User: The target is an MPN domain-containing protein from Spirurina.

Target sequence: MASTLTVKVHPVVYLTIVDAFERRSNKPGANDKALGTLLGFYEKNAIQVTNCYAIPFSEQKEDTPELDDGFNQSMLQIMKRATPSEQPVGWFYTNADLSAHCLPYHDYYNRLIIESSAKKDPPPVILLTVDTTFSSPDEKYRMPVRAYIR

Starting minibinder: DEFTELKVIVFPPFEMGLKFLKLILKYADRQQEKLDSSDDKEDREKYKERLKRLLKVLLVFLQAYLDQSKDKKDRKKIEKYLKEVEKQLKELN

The predicted pose of the binder on its target:
């Protein structure tokens, strides 16, 4: 069932993710990635991703990664007022592909989205991995976005 | 524990999506103007890098739209934009 879903990405989402990546701190010890919440809505056989925003987070190798839930909750309230037709649908991570950190982040977003849902069968939470490096020398500017569910 | 990969497409279709691409193009034009009129080395490098980033984003979405679009008029328009943006990006190198 879930494997038949198509993720529809709006251009503003990719631009916002790239901008968030470029704005990350250049200080030594700062995160070299950007992470944030995806907004949009669910369709019969698709998920539309129409907006997003970055959130502060911390990646410690020995500890559970920490996301700034207070910031995220505040931003969700702001976005609900600004664009009531959009709801959280998942999260993004500027990594070329999946990593071990994705599991605890995804668990956080599952709790966030499921707890805010009134439905008995909540819709799937998606992860977008976004390659911001353009490191492949032969790519013809292919969409460097991959989408996942659990 | 495993993640399952889903299909990703660019949306909305090109006719409506072009409105967003034109906004990016307008912002890129402003960076080009700032680059052309600036004498300061650090400012010029800043504007140049922003412009390159915006052009790369445009190329990503224009290519995605070309891959998805079947309408002949849309495809010709997308190809025209691709050539113009590719030329501009090449000239910045």
């Amino acid at each position: 069932m879930a494997s038949t879903l198509t993720v529809k990405v709006h251009p503003v989402v990719y631009l916002t993710i790239v901008d968030a990546f470029e704005r990350r701190s250049n200080k030594p010890g700062a995160n070299d990635k950007a992470l944030g919440t995806l907004l949009g809505f669910y369709e019969k056989n698709a998920i539309q991703v129409t907006n997003c925003y970055a959130i502060p987070f911390s990646e410690q190798k020995e500890d559970t990664p920490e996301l700034d839930d207070g910031f995220n909750q505040s931003m969700l309230q702001i976005m609900k007022r600004a664009t009531p037709s959009e709801q959280p649908v998942g999260w993004f991570y500027t990594n070329a592909d999946l990593s071990a950190h994705c599991l605890p982040y995804h668990d956080y977003y599952n709790r966030l989205i499921i707890e805010s849902s009134a439905k008995k069968d909540p819709p799937p939470v998606i992860l977008l991995t976004v390659d911001t490096t353009f490191s492949s020398p032969d790519e013809k500017y292919r969409m460097p976005v991959r989408a996942y569910i659990r | 524990d495993e993640f399952t990969e889903l299909k990703v497409i660019v949306f909305p279709p090109f006719e409506m999506g072009l409105k967003f691409l034109k906004l990016i193009l307008k912002y890129a034009d402003r960076q080009q103007e700032k680059l052309d009129s600036s004498d300061d080395k650090e400012d010029r490098e800043k504007y140049k890098e922003r412009l390159k980033r915006l052009l790369k984003v445009l190329l990503v979405f224009l290519q995605a739209y070309l891959d998805q679009s079947k309408d002949k008029k849309d495809r010709k328009k997308i190809e025209k934009y691709l050539k113009e943006v590719e030329k501009q990006l090449k000239e910045l190198n």

Expert: Every structure and binding outcome here is a prediction, with no affinity measurements behind it.

User: What does Phe3→Trp/Glu5→Ile do to the binder?

Expert: Predicted binding is about the same, so the starting design remains the baseline. Trp3 fills the same pocket as Phe3, lined by target residues including Leu98, His106 and Tyr148. On the first strand, Ile5 still touches target Tyr148 but cannot keep glutamate's salt bridge to Arg146.

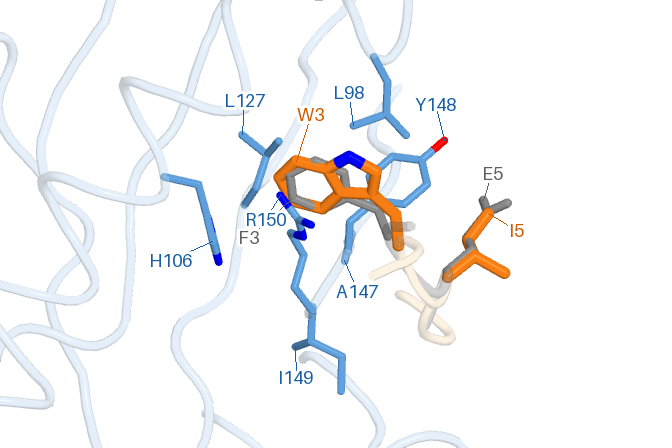
Phe3→Trp/Glu5→Ile near target Leu98, His106 and Tyr148, with old side chains gray, new ones orange and target residues blue. These views use one predicted model apiece and draw its polar contacts as dashes; some don't hold up in repeat predictions, and the text doesn't count them.

User: And Glu2→Gln/Leu54→Glu?

Expert: This mutant is predicted to bind much like the baseline, which stays. Both positions are peripheral: residue 2 grazes target Ile149 and Arg150 either way, and Glu54 gives up only a faint contact with target Leu15.

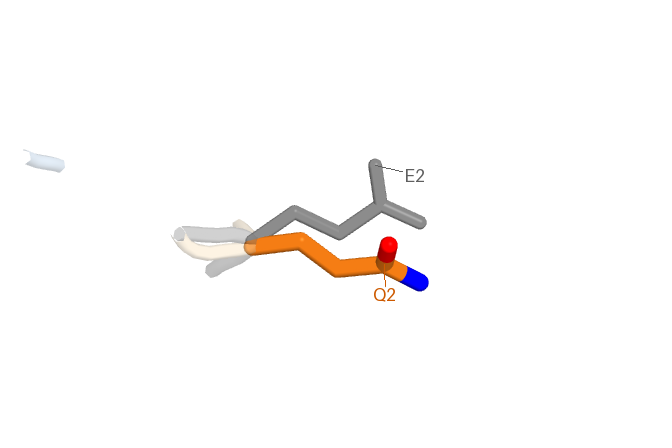
Glu2→Gln, with no target residue near enough to draw.

User: What about Ile9→Lys/Arg53→Tyr?

Expert: It is predicted to bind more weakly. Lys9 preserves the second strand's backbone pairing but stops resting against target Lys8, perhaps through charge repulsion. On the second helix, Tyr53 trades a salt bridge with target Glu22 for a hydrogen bond to the backbone of Leu15.

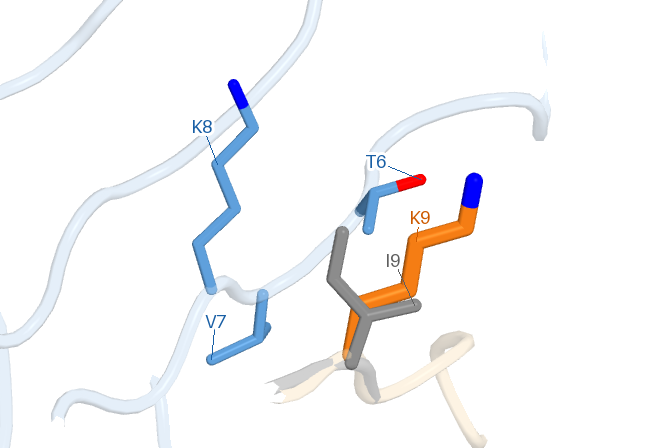
Ile9→Lys beside target Thr6, Val7 and Lys8.

User: How does Glu2→Asp/Glu5→Arg/Phe11→Leu/Phe61→Tyr fare?

Expert: Weaker binding is predicted. Asp2 reaches target Leu103, but Arg5 puts a like charge beside target Arg146, replacing a salt bridge. Leu11 loses phenylalanine's contacts with target Lys8, His10 and Gln48, plus the backbone bond to Val9, and Tyr61 leaves target Met143. No single cause can be isolated.

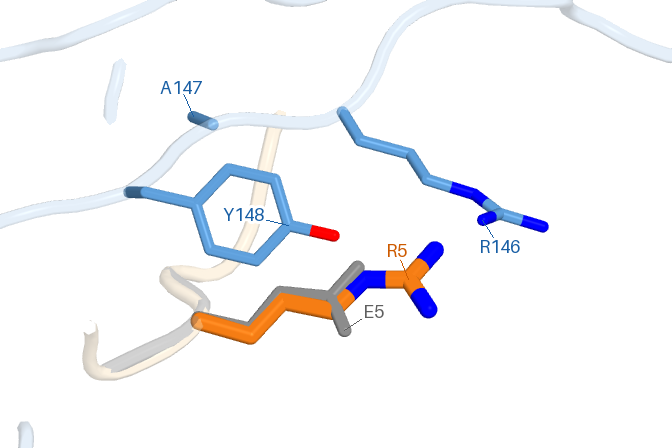
Glu5→Arg beside target Arg146 and Tyr148.

User: And Glu2→Lys/Phe3→Trp?

Expert: This pair is predicted to bind more tightly and becomes the baseline. The contacts do not explain why, since both loop residues keep the same neighbors. Tryptophan's larger ring may fill the pocket better, but it brought no net gain alongside Ile5, so the credit is uncertain.

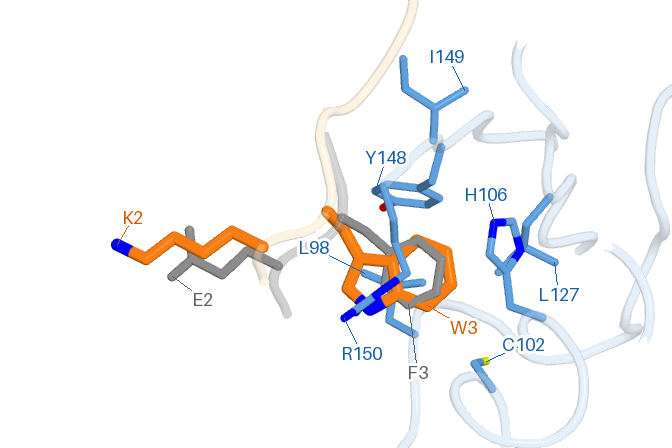
Glu2→Lys/Phe3→Trp near target Leu98, His106 and Tyr148.

User: What happens with Val8→Thr/Phe11→Trp?

Expert: The mutant is predicted to bind more weakly than the new baseline. On the second strand, Thr8 hydrogen-bonds to the backbone of target Val145 but loses contact with Arg146, while Trp11 loses target Gln48. Polarity at 8 or extra bulk at 11 may fit poorly.

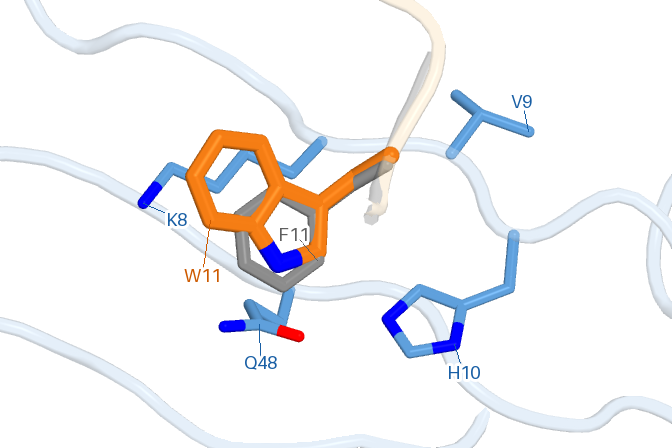
Phe11→Trp near target Lys8, His10 and Gln48.

User: What of Lys7→Glu/Phe11→Tyr/Arg50→Phe/Phe61→Ile?

Expert: Tighter binding is predicted, and all four carry forward. Glu7 adds a hydrogen bond and packing with target Thr6, a plausible contributor. Tyr11 retains phenylalanine's contacts, Phe50 stays off the interface, and Ile61 keeps target Pro11 and Tyr14 but not Met143. Elsewhere, binder Lys56 gains a salt bridge to target Glu22.

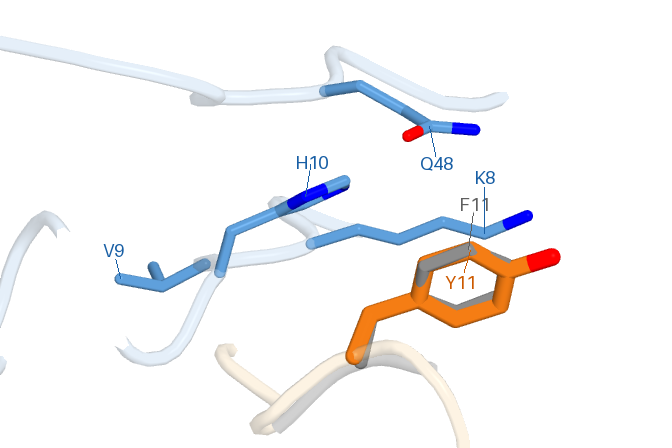
Phe11→Tyr near target Lys8, His10 and Gln48.

User: And Trp3→Phe/Leu6→Gln/Ile9→Arg/Lys56→Arg?

Expert: That combination is predicted to bind far more weakly. Phe3 still occupies the pocket, but Gln6 exchanges leucine's packing against target Leu5 and Val7 for a hydrogen bond, and Arg56 loses the bridge to target Glu22. Arg9 parts from target Lys8, as lysine did, again suggesting that positive charge is unwelcome there.

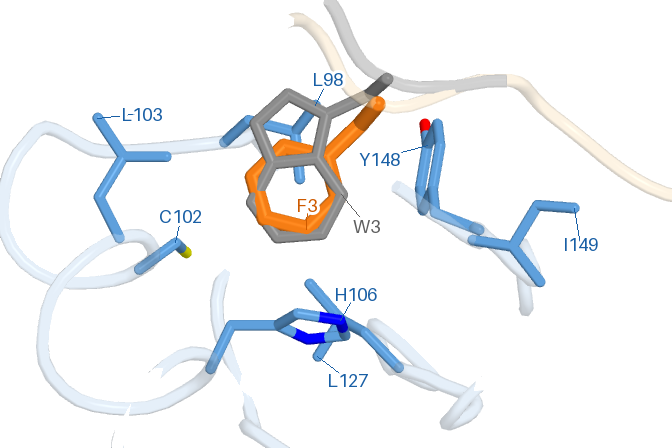
Trp3→Phe among target Leu98, Leu103, His106 and Tyr148.

User: How about Lys2→Gln/Phe20→Lys?

Expert: Predicted binding weakens. Gln2 remains marginal, whereas Lys20, on the first helix, abandons the ring's contacts with target Pro11 and Val12. A charged side chain probably suits that nonpolar patch poorly.

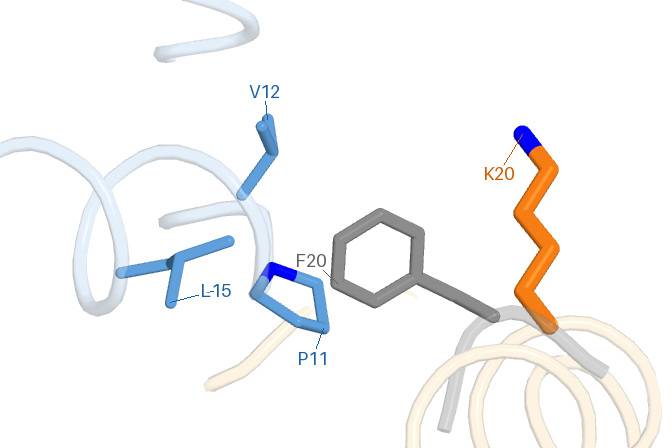
Phe20→Lys near target Pro11, Val12 and Leu15.

User: What does Glu7→Gly/Val57→Phe/Asp67→Ser/Glu86→Arg do?

Expert: It is predicted to bind much more weakly. Gly7 has no side chain to offer target Thr6, Ser67 drops a salt bridge to target Arg142, and Arg86 makes no lasting contact. Phe57 reaches more target residues than valine but leaves Leu15, and its bulk may shift the second helix.

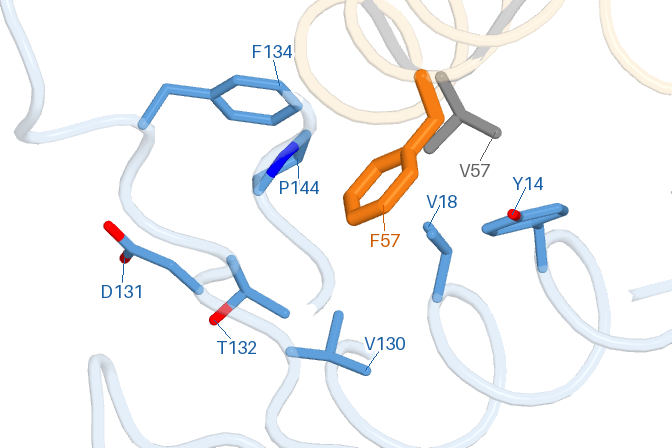
Val57→Phe near target Tyr14, Val18 and Phe134, with the old binder overlaid on the new pose.

User: And Leu6→His/Lys56→His?

Expert: The mutant is predicted to bind more tightly and takes over as the baseline. His6 keeps contact with target Leu5 and Ile149, reaches Ala2 and Ser3, and hydrogen-bonds to the backbones of Ala2 and Leu5. His56 replaces the salt bridge to target Glu22 with a hydrogen bond and touches Tyr141 as well as Phe134. A ring that both packs and hydrogen-bonds may suit either site.

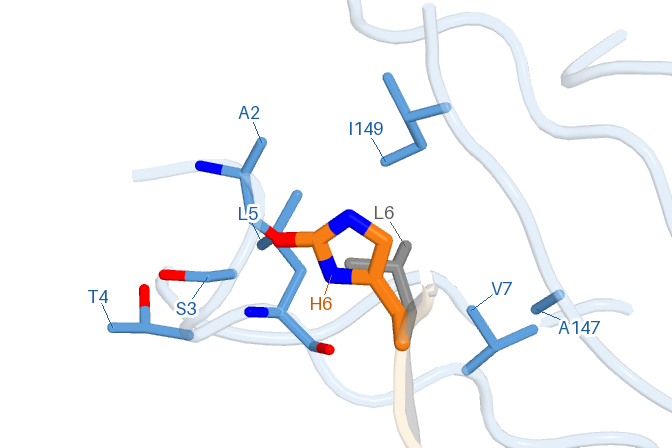
Leu6→His among target Ala2, Ser3, Leu5 and Ile149.

User: What about Glu5→Met/Ile9→Ser/Arg53→Gln/Ala64→Pro?

Expert: Far weaker binding is predicted, with no reliable pose from which to read contacts. Methionine cannot form the salt bridge to target Arg146, serine offers less surface to target Thr6 and Lys8, and proline may distort the binder helix facing target Tyr14.

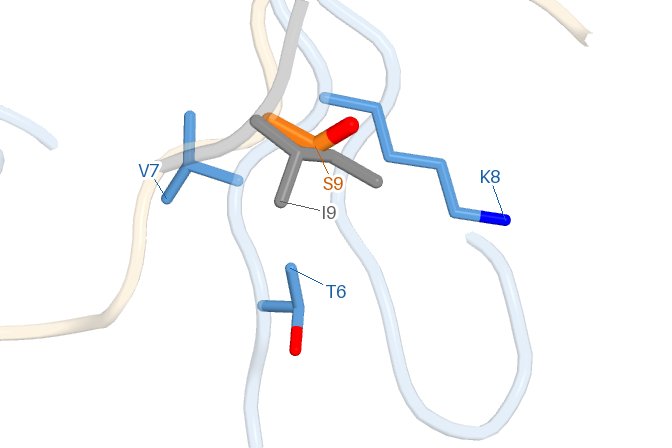
Ile9→Ser near target Thr6, Val7 and Lys8.

User: And Trp3→Asp/Val8→Trp?

Expert: This pair is also predicted to bind far more weakly, and its placement is uncertain. Aspartate would put a charge in a largely nonpolar pocket, while tryptophan may not fit where valine lay against target Val145, Arg146 and Ala147.

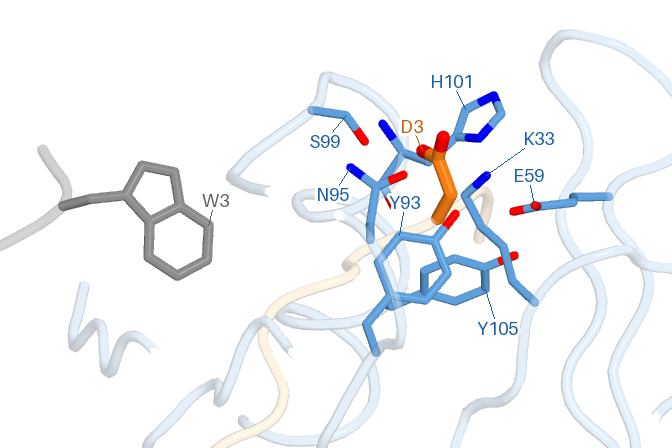
Trp3→Asp near target Tyr93, His101 and Tyr105, with the mutant overlaid on the earlier pose.

User: How does His6→Tyr/Ala64→Gly compare?

Expert: Predicted binding is much weaker. Tyr6 retains most of the packing but loses histidine's hydrogen bonds to target Ala2 and Leu5. Gly64 removes the methyl group touching target Tyr14 and may loosen the binder's helix.

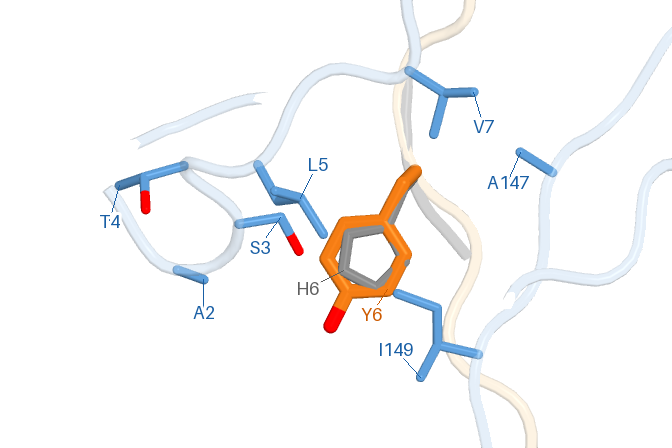
His6→Tyr among target Ala2, Ser3, Leu5 and Ile149.

User: And Trp3→Leu/Tyr11→Asn/Val57→Ile/Tyr65→Phe?

Expert: It is predicted to bind far more weakly, and the modelled pose is too doubtful to show why. Losing the rings at 3 and 11 seems likelier to matter than the conservative mutations at 57 and 65, which faced target Leu15 and Pro11, respectively.

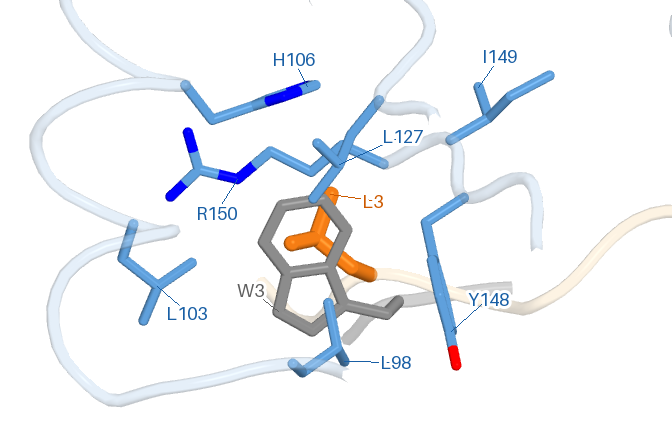
Trp3→Leu near target Leu98, His106 and Tyr148.

User: Which design is best overall?

Expert: The baseline established by Leu6→His/Lys56→His, which also carries Lys2, Trp3, Glu7, Tyr11, Phe50 and Ile61. It is predicted to bind far more tightly than the start.

Its sequence: DKWTEHEVIVYPPFEMGLKFLKLILKYADRQQEKLDSSDDKEDREKYKEFLKRLLHVLLVILQAYLDQSKDKKDRKKIEKYLKEVEKQLKELN

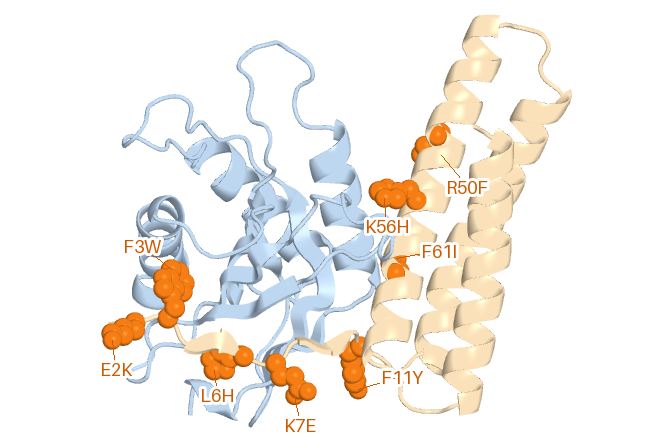
The final complex, with the target pale blue, the binder pale orange and mutated side chains as orange spheres.

User: What does this target want from a binder?

Expert: The predictions favor an extended binder segment whose backbone pairs with target Val7, Val9, Ala147 and Ile149. Along it, they favor a large aromatic at 3, histidine at 6, glutamate at 7, branched nonpolar residues at 8 and 9, and phenylalanine or tyrosine at 11.

On the helices, they favor nonpolar residues at 20, 57, 61 and 64 covering target Pro11, Tyr14 and Leu15, with His56 meeting target Glu22. Binder Glu5 and Asp67 complement target Arg146 and Arg142.

They disfavor positive charge at binder positions 5, 9 and 20, ring loss at 3 or 11, large rings at 8 or 57, and glycine or proline at 64. Because the mutations came in groups, each of these preferences is an inference.